# Covering a Greasy Helical Patch Ringed by Charge

The target is a YCII-related domain-containing protein from bacteria, and the binder is an antibody Fv with one heavy and one light variable domain. The site is largely helical and chemically mixed. Small nonpolar residues (A20, V21, P22, A23) and the nearby P69 and L73 want to be covered away from water, while R25, E26, D33, E67 and K72 bring charges that are costly to bury without a partner. A good binder must satisfy both demands at once.

Computation alone supplies the structures here and judges whether each replacement raises, lowers or preserves binding; nothing is measured. Residues are numbered sequentially along each chain, not by an antibody scheme.

Target sequence: MKFFLIELEYLVPLEKLDQAVPAHREFLQTLYDIGTLLLSGPKEPRNGGMIIAKSISLEKISETMKEDPFAKLGYANYKYTEFHPVKHQTFLKSWLES

Starting design, the first current lead: VH: EVQLVESGGGLVQPGGSLRLSCAASGFTLSDYYIHWVRQAPGKGLEWVASILPRESYISYADSVKGRFTISADTSKNTAYLQMNSLRAEDTAVYYCARGIQTSGGYSTGYLAYWGQGTLVTVSS VL: DIQMTQSPSSLSASVGDRVTITCRASQSIMNLFAWYQQKPGKAPKLLIYSASKLQSGVPSRFSGSRSGTDFTLTISSLQPEDFATYYCQQSFLLPFTFGQGTKVEIK

Predicted complex (target, then binder):
């Protein structure tokens, strides 16, 4: 199992982006439901977003994220950084090891 | 139990104003998109406005922009639709609605919970 | 705005009939799509979400499917309580838009 920080950069004004936020969050919910995502949210300042995910590979998670409404619409770019969570709060252990 | 109850509908003359209320119970309103959807007599459904109170995301249909204002009072767990400069074509039953329950409270587009509706009639 | 076109506008059917209602989106909306049932004087009731997922408490005779921008609601064996108006809805972009409705009437 591998772990990724996924950074989104918004490519459109927030007014336009906000039209697709409901769909984007419905998509993310499907990934939360199967345990792929740990957490996500907009950056401050709100020029993008951050997502923490797990996957068997970069190829798998990047292919999955192509189904994001923000990706389909061309509203965001995605940057993937793999990391190893060697230190963490104990309440995260079940997510990290499942 | 998730419940939504609209109030504040009534008869008003063109150019008049009304404020609709959507009282929520069984969930924390600030965590969810709340939508107003209207239905003119004998007609289909039209989305009017949405608010996500926690993040202050607000959107309006073009037909109501500049005339309607959506808001929320999180201390009362209630959303509002202030309707100004009312026109005959605004005559409808107004529903408030919320999406399917999700972790984090952000389900938004699949409207699983609806109030009973409140009738707004704009007539001279 | 994304237009949702339902077909037919109305149909007559008997109890036990298989009923199919279709809805076409004016552009790709992925599977961000729902079906609603509405009876006179009542709020709409969510039947199907994500194009094909059955909402809790909805009978299994209801099903939904997608082919590209074409979406289908099927009622496998029509029951007396299914005589209603049905609406499709896209949830891909605000403004959310609904089809014009399909009235299912008793034959």
């Amino acid at each position: 199992m591998k772990f990724f920080l996924i950074e989104l950069e918004y490519l459109v004004p927030l007014e336009k982006l906000d039209q697709a936020v409901p769909a984007h969050r419905e998509f993310l919910q499907t990934l939360y439901d199967i345990g792929t995502l740990l957490l996500s949210g907009p950056k401050e300042p709100r020029n993008g977003g951050m997502i923490i995910a797990k996957s068997i590979s970069l190829e798998k998670i990047s292919e999955t994220m192509k189904e994001d409404p923000f990706a389909k619409l061309g509203y965001a770019n995605y940057k993937y950084t793999e990391f190893h969570p060697v230190k963490h709060q104990t309440f995260l252990k079940s997510w990290l090891e499942s | 139990e998730v419940q939504l109850v609209e109030s504040g509908g009534g008869l008003v003359q063109p150019g008049g104003s009304l404020r609709l209320s959507c009282a929520a119970s069984g969930f924390t309103l600030s965590d969810y998109y709340i939508h107003w959807v209207r239905q003119a007599p004998g007609k289909g459904l039209e989305w009017v406005a949405s608010i996500l109170p926690r993040e202050s995301y607000i959107s309006y249909a073009d037909s109501v922009k500049g005339r309607f204002t959506i808001s929320a009072d999180t201390s009362k767990n209630t959303a509002y639709l202030q309707m100004n400069s009312l026109r005959a074509e605004d005559t409808a039953v107004y529903y408030c609605a919320r999406g399917i329950q999700t972790s984090g409270g952000y389900s938004t587009g699949y409207l699983a919970y609806w109030g009973q509706g409140t009738l707004v009639t704009v007539s001279s | 705005d994304i237009q949702m076109t339902q077909s037919p506008s109305s149909l007559s059917a008997s109890v036990g009939d298989r009923v199919t209602i279709t809805c076409r989106a004016s552009q790709s909306i992925m599977n961000l799509f729902a079906w609603y049932q509405q009876k006179p004087g009542k709020a709409p009731k969510l039947l199907i979400y994500s194009a094909s997922k059955l909402q809790s408490g909805v009978p299994s005779r209801f099903s939904g499917s997608r082919s590209g921008t074409d979406f289908t609601l099927t009622i496998s064996s029509l029951q007396p309580e299914d005589f209603a108006t049905y609406y499709c809805q896209q949830s891909f972009l605000l403004p959310f838009t609904f089809g014009q409705g399909t009235k299912v009437e008793i034959k």

In the starting model, the heavy chain sits over target P22, R25 and E26, and the light chain covers Q19, A20, P69 and L73. Each step below modifies the current lead.

## 1. Heavy T108->P

This step changes one residue in CDR-H3. The model says T108->P weakens the interface with the target, so the current lead stays. In the lead, heavy T108 hydrogen-bonds through its side chain to the backbone of target P22, and through its own backbone to target E26. P108 still packs against P22 but loses both bonds. Proline has no side-chain hydroxyl and no backbone N–H, which probably accounts for the loss.

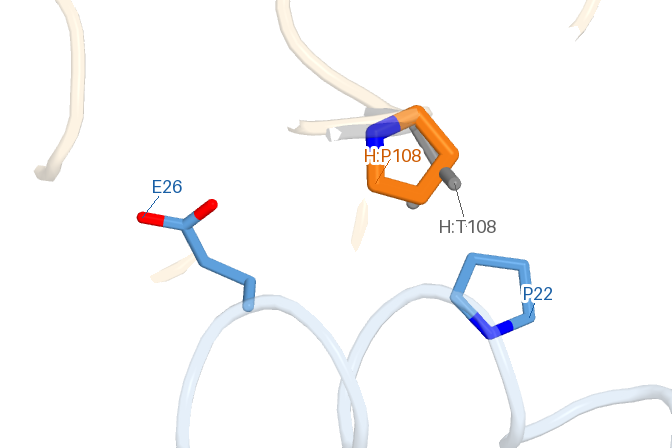
Heavy T108->P beside target P22 and E26, with the old side chain gray, the new one orange and the target residues blue. These views use one predicted model apiece and draw its polar contacts as dashes; the text follows the consensus of the predictions, so the two can differ.

## 2. Heavy Y106->R / light F96->W

One replacement is in CDR-H3, the other in CDR-L3. All told, the Y106->R/F96->W variant is predicted to bind the target more weakly, and the lead is unchanged. Heavy Y106 has no lasting contact to lose, and R106 only grazes target Q29. Light W96 keeps the packing on target P22 that F96 had, and heavy Y33 even adds contact with target R25. The contacts do not explain the drop, nor show which replacement causes it.

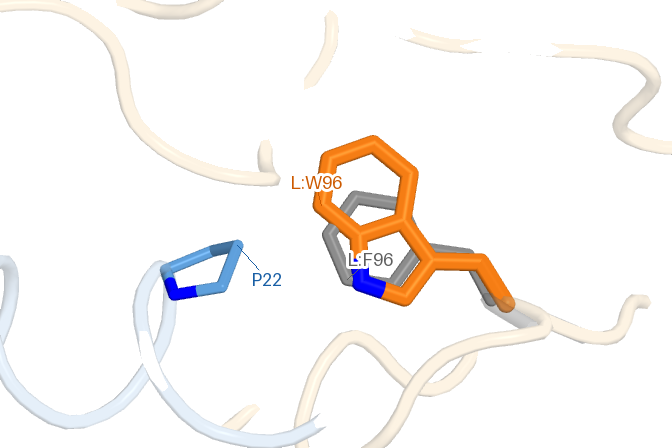
Light F96->W beside target P22.

## 3. Light L93->V

This CDR-L3 step trims a leucine to valine. Binding with L93->V is predicted to worsen, and the lead stays. Light L93 packs on target Q19, A20 and L73; V93 keeps the first two and loses L73. A new salt bridge between heavy K65 and target E15 does not make up the difference. The likely reason is size: valine is one carbon shorter and covers less nonpolar surface.

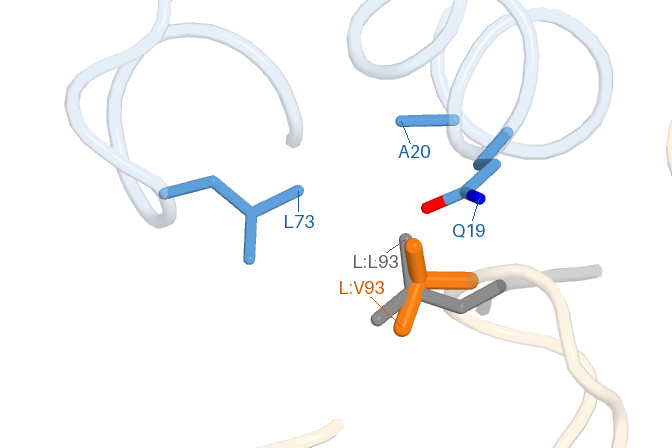
Light L93->V beside target Q19, A20 and L73.

## 4. Heavy Y33->A

Here a CDR-H1 tyrosine becomes alanine. The model says Y33->A weakens the interface with the target, so the lead is kept. Heavy Y33 lies against target P22, while A33 makes no lasting contact, and light M30 also loses its packing on target E67. An alanine is probably too small to replace the ring's cover over the proline.

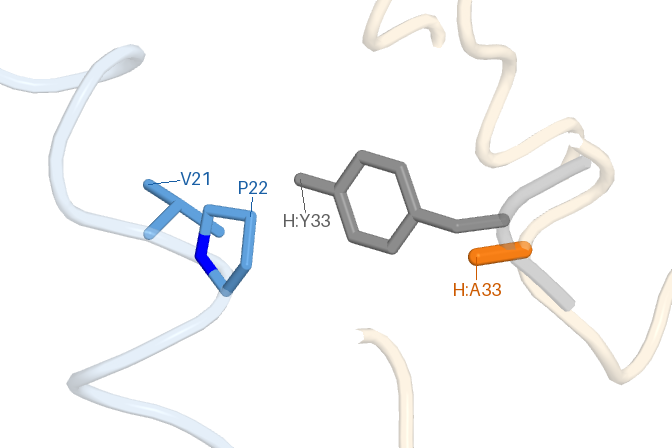
Heavy Y33->A beside target V21 and P22.

## 5. Heavy Y33->E / heavy Y57->D / light F92->P

Three aromatic residues, in CDR-H1, CDR-H2 and CDR-L3, are replaced together. All told, the Y33->E/Y57->D/F92->P variant is predicted to bind the target far more weakly, and the lead stands. In the lead, heavy Y33 covers target P22, heavy Y57 packs on V21 and R46 and hydrogen-bonds to R46, and light F92 packs on P69 and L73. The model does not settle on a placement for the variant, so its new contacts cannot be read. Removing three rings and adding two negative charges plausibly strips away nonpolar cover, but the shares cannot be separated.

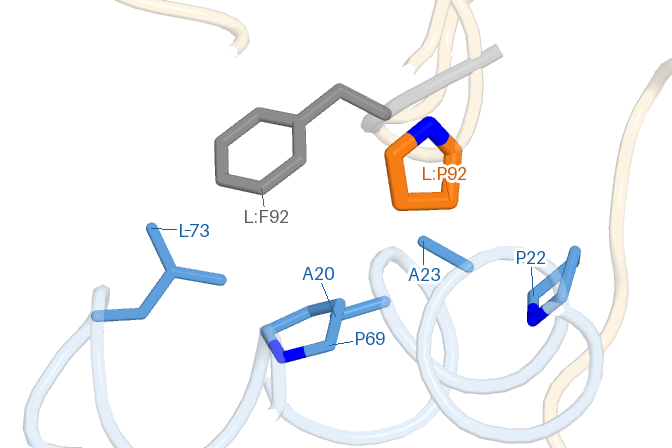
Light F92->P, with the variant laid onto the earlier design's pose, beside target A20, P22, A23, P69 and L73.

## 6. Heavy S103->Y / heavy S107->H / heavy G109->R

All three replacements enlarge residues in CDR-H3. Binding with S103->Y/S107->H/G109->R is predicted to worsen greatly, and the lead is retained. Heavy S107 hydrogen-bonds to target E26, G109 reaches E26 through its backbone, and S103 makes only slight contact with Q29 and Y32. Again the variant has no dependable modelled placement. Crowding from three larger side chains is a reasonable suspicion, though no single one can be blamed.

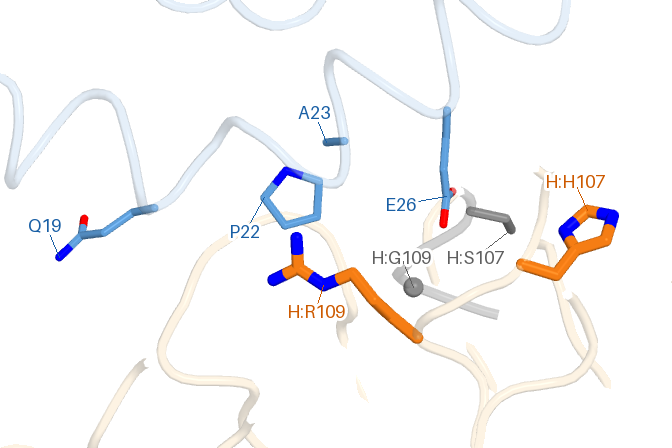
Heavy G109->R and S107->H beside target Q19, P22, A23 and E26.

## 7. Light M30->Q

This step puts a polar side chain into CDR-L1. The model says M30->Q leaves the interface with the target about as strong as before, so the lead does not change. Light M30 packs on target E67, P69 and K72; Q30 instead hydrogen-bonds to the backbone of E67. The new polar contact appears to offset the lost packing.

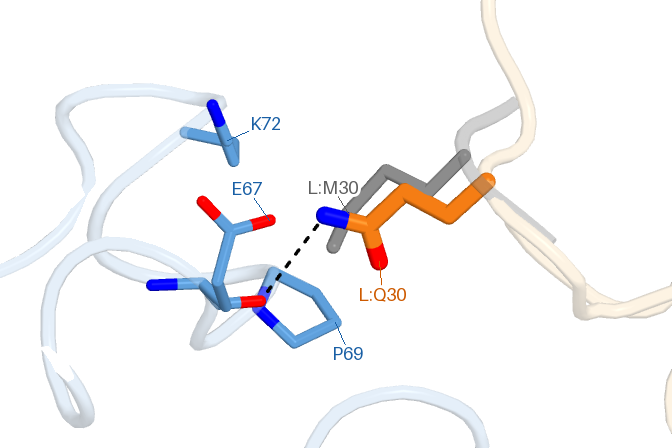
Light M30->Q beside target E67, P69 and K72.

## 8. Heavy S103->N / light L93->Y

The pair joins a CDR-H3 replacement to one in CDR-L3. All told, the S103->N/L93->Y variant is predicted to bind the target far more weakly, and the lead stays. Yet light Y93 keeps L93's packing on target Q19, A20 and L73, and adds packing on Y75 and hydrogen bonds to Q19 and Y75. Heavy N103 makes only slight contact with Q29 and D33. The contact list looks richer, so it does not explain the result, a reminder that more contacts need not mean tighter predicted binding.

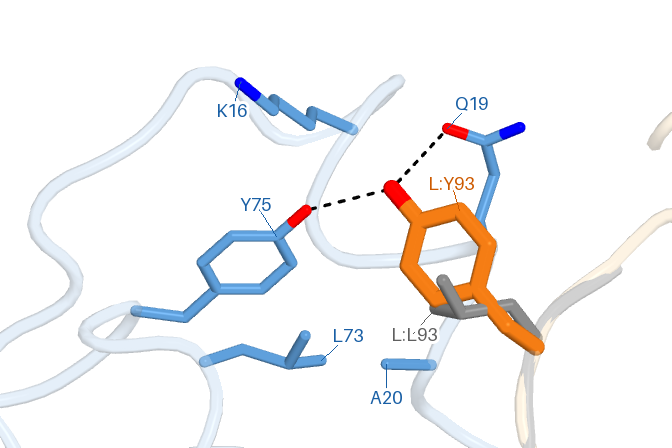
Light L93->Y beside target K16, Q19, A20, L73 and Y75.

## 9. Heavy Y33->W / light M30->W

Both replacements install tryptophan, one in CDR-H1 and one in CDR-L1. Binding with Y33->W/M30->W is predicted to worsen greatly, leaving the lead in place. Heavy W33 still packs on target P22. Light W30, however, gives up E67, P69 and K72 and packs on F27 instead. Tryptophan's bulk may be what displaces residue 30 from its old neighbors, but the pair does not isolate either change.

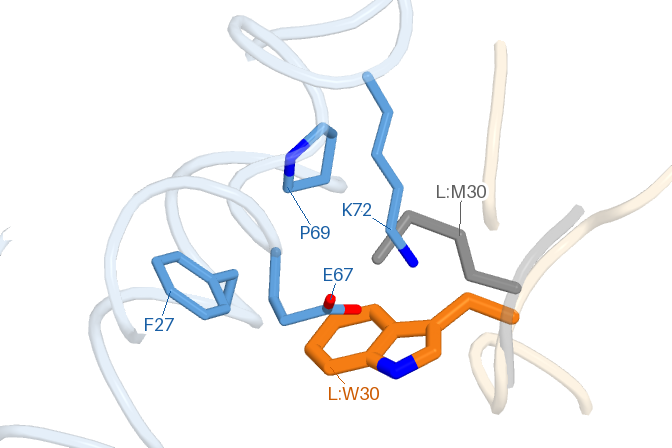
Light M30->W beside target F27, E67, P69 and K72.

## 10. Heavy L52->D / heavy R54->Y / heavy E55->D

These three replacements sit close together in CDR-H2. The model says L52->D/R54->Y/E55->D weakens the interface with the target, and the lead remains. Heavy L52 hardly meets target R25, whereas D52 forms a salt bridge with it; D55 keeps the one E55 had. Residue 54 has no lasting contact either way. The contacts therefore suggest a gain, and the predicted loss goes unexplained.

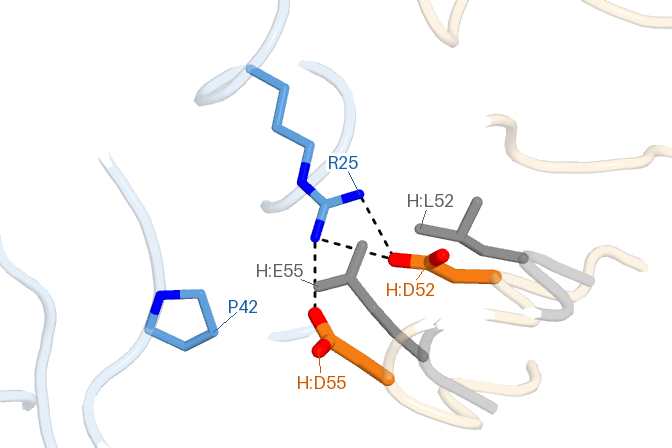
Heavy E55->D and L52->D beside target R25 and P42.

## 11. Heavy Y33->Q / light L32->T / light L93->R

This step makes three contact residues more polar, in CDR-H1, CDR-L1 and CDR-L3. All told, the Y33->Q/L32->T/L93->R variant is predicted to bind the target far more weakly, so the lead holds. The original side chains pack on target P22 (heavy Y33), on A23 and E26 (light L32), and on Q19, A20 and L73 (light L93). The variant's placement is too uncertain to read. Polar and charged groups are a poor match for nonpolar surface, which may explain the collapse as a whole.

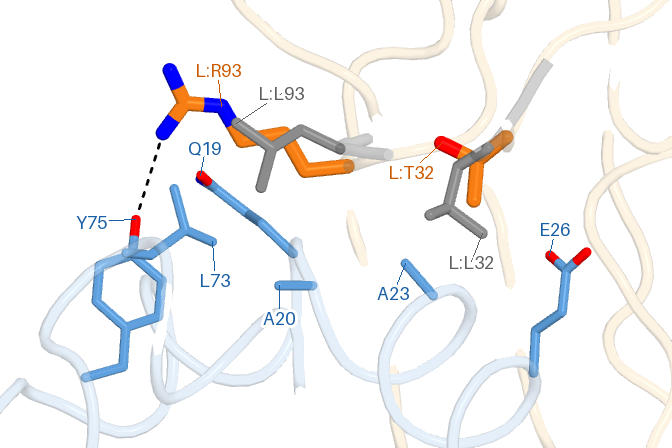
Light L93->R and L32->T beside target Q19, A20, A23, E26, L73 and Y75.

## 12. Heavy L52->D

This is the CDR-H2 aspartate of step 10, now alone. Binding with L52->D is predicted to hold at about the same level, and the lead is not replaced. D52 gains a salt bridge with target R25, but heavy E55 loses its own. One acid seems to take over from the other, for little net change. By comparison, the loss in step 10 more likely comes from R54->Y, E55->D or their combination.

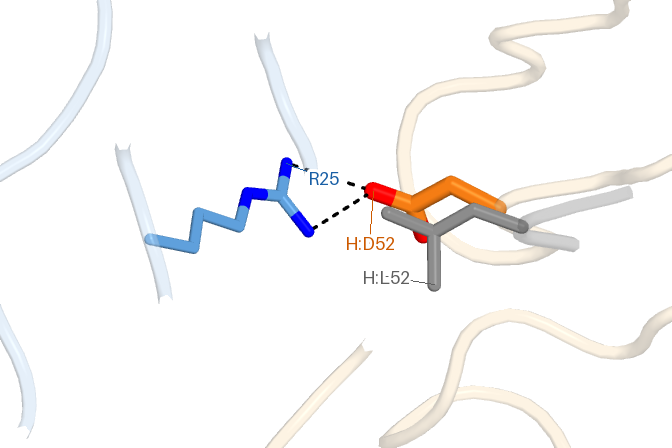
Heavy L52->D beside target R25.

## 13. Heavy S107->R

A small CDR-H3 serine becomes a long, positively charged arginine. The model says S107->R leaves the interface with the target roughly intact, so the lead stays. Heavy S107's hydrogen bond to target E26 gives way to packing on E26 and a salt bridge with D33. Heavy G104 gains a backbone hydrogen bond to Q29, while heavy T102 loses its packing there. Arginine's charge suits this acidic edge, but the gains and losses appear to balance.

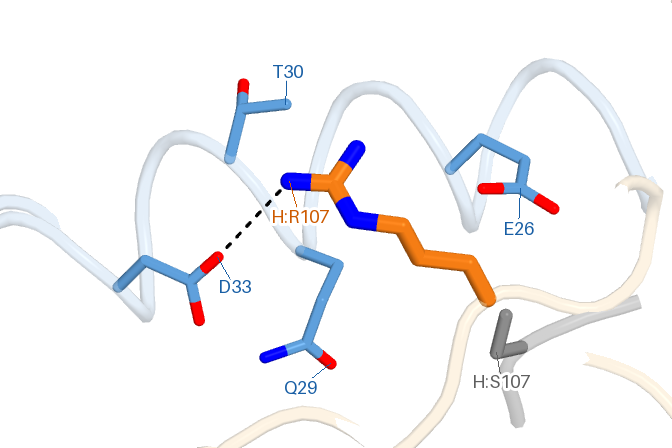
Heavy S107->R beside target E26, Q29, T30 and D33.

## 14. Heavy G104->T / light M30->Q

The CDR-L1 glutamine of step 7 returns, joined by a threonine in CDR-H3. All told, the G104->T/M30->Q variant is predicted to bind the target more strongly, and it becomes the current lead. Heavy G104 has no lasting contact; T104 hydrogen-bonds to target Q29 and packs on Y32. Light Q30 again bonds to the backbone of E67, and heavy T108 gains a hydrogen bond to E26. Since M30->Q alone changes little, threonine's added side chain is the likelier source of the gain, though it is not tested alone.

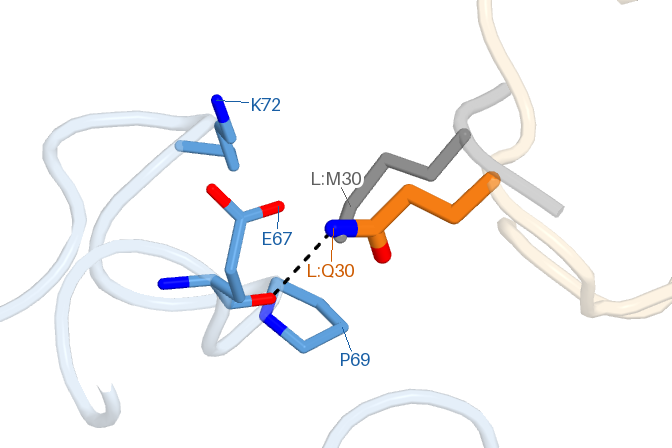
Light M30->Q beside target E67, P69 and K72.

## 15. Light L32->F

This step exchanges leucine for phenylalanine in CDR-L1. Binding with L32->F is predicted to improve, and the variant becomes the current lead. Light L32 packs on target A23 and E26; F32 keeps both and extends to F27 and P69. The larger aromatic ring probably covers more of the nonpolar surface.

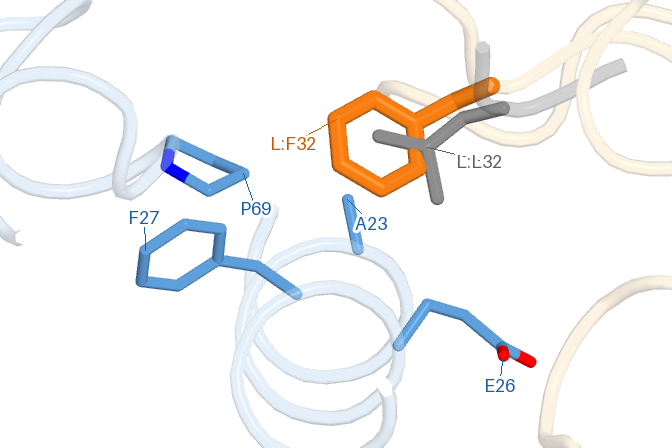
Light L32->F beside target A23, E26, F27 and P69.

## 16. Light S91->L

A CDR-L3 serine becomes leucine. The model says S91->L leaves the interface with the target about equally strong, so the lead is kept. Residue 91 touches target A23 only lightly before and after. The changes lie elsewhere: heavy Y33 trades packing on P22 for a hydrogen bond to R25, and heavy Y57 leaves R46 for D18. These exchanges seem to cancel out.

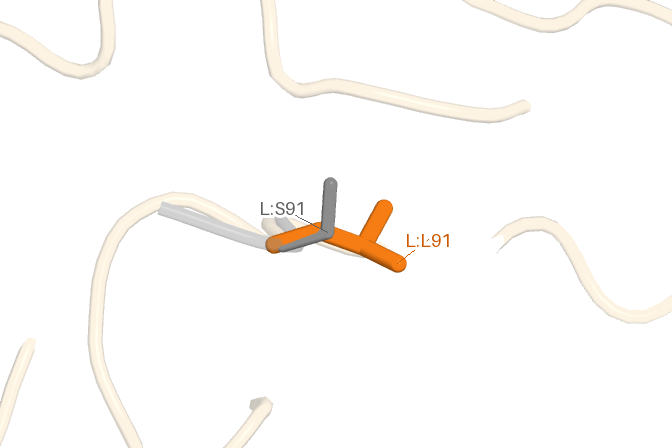
Light S91->L, with no target residue close enough to be drawn.

## 17. Heavy L52->D / heavy G109->I / light S91->L

Two replacements seen before, in CDR-H2 and CDR-L3, join a new isoleucine in CDR-H3. All told, the L52->D/G109->I/S91->L variant is predicted to bind the target more strongly, and it becomes the current lead. Heavy D52 pairs with target R25, and I109 exchanges G109's backbone bond to E26 for packing on P22 and E26. Heavy Y57 again moves from R46 to D18, and Y33 gains a hydrogen bond to R25. L52->D and S91->L each do little alone, on earlier leads, so isoleucine's nonpolar cover may matter most, but a joint effect is equally possible.

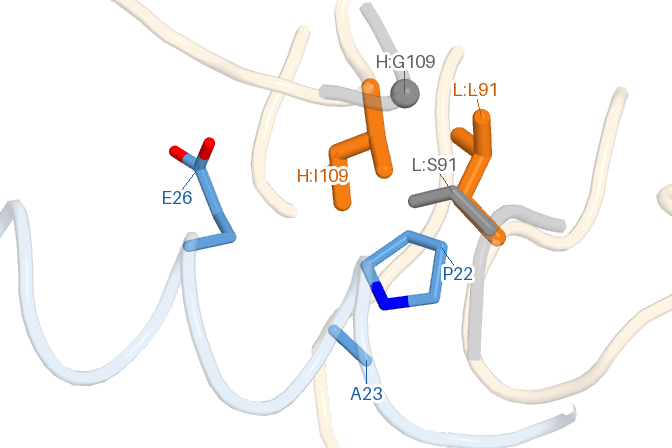
Heavy G109->I and light S91->L beside target P22, A23 and E26.

## What this target wants from a binder

The last lead is the best design overall, and it is predicted to bind far more strongly than the start. It carries heavy L52->D, G104->T and G109->I, with light M30->Q, L32->F and S91->L.

Final design: VH: EVQLVESGGGLVQPGGSLRLSCAASGFTLSDYYIHWVRQAPGKGLEWVASIDPRESYISYADSVKGRFTISADTSKNTAYLQMNSLRAEDTAVYYCARGIQTSTGYSTIYLAYWGQGTLVTVSS VL: DIQMTQSPSSLSASVGDRVTITCRASQSIQNFFAWYQQKPGKAPKLLIYSASKLQSGVPSRFSGSRSGTDFTLTISSLQPEDFATYYCQQLFLLPFTFGQGTKVEIK

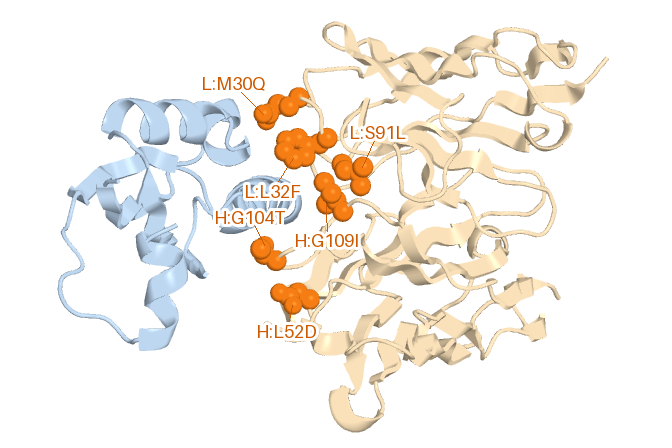
The whole final complex, with the target pale blue, the binder pale orange and the side chains that differ from the start shown as orange spheres.

The predictions favor nonpolar side chains of fitting size over the greasy patch. Light 93 is best left as leucine, since valine alone weakens binding, and tyrosine and arginine appear only in variants that fare far worse. Light 32 rewards phenylalanine. Heavy 33 favors tyrosine: alanine alone is worse, and glutamate, glutamine and tryptophan all occur in strongly weakened combinations. Light F92 and heavy Y57 also look worth keeping, on the thinner evidence of one triple replacement.

Around the patch, the predictions favor polar or charged partners. Heavy T108 should keep its hydrogen bonds, and proline there is best avoided. Threonine at heavy 104 probably helps by reaching Q29. An acid at heavy 52 suits R25 but adds little alone. Light 30 accepts methionine or glutamine, and heavy 107 accepts serine or arginine. At heavy 109, isoleucine belongs to a successful combination and arginine to a failed one, so a nonpolar residue is the safer choice, not a proven one.

Finally, several weakened variants keep or even add contacts. A longer contact list is a clue to better binding, never a guarantee.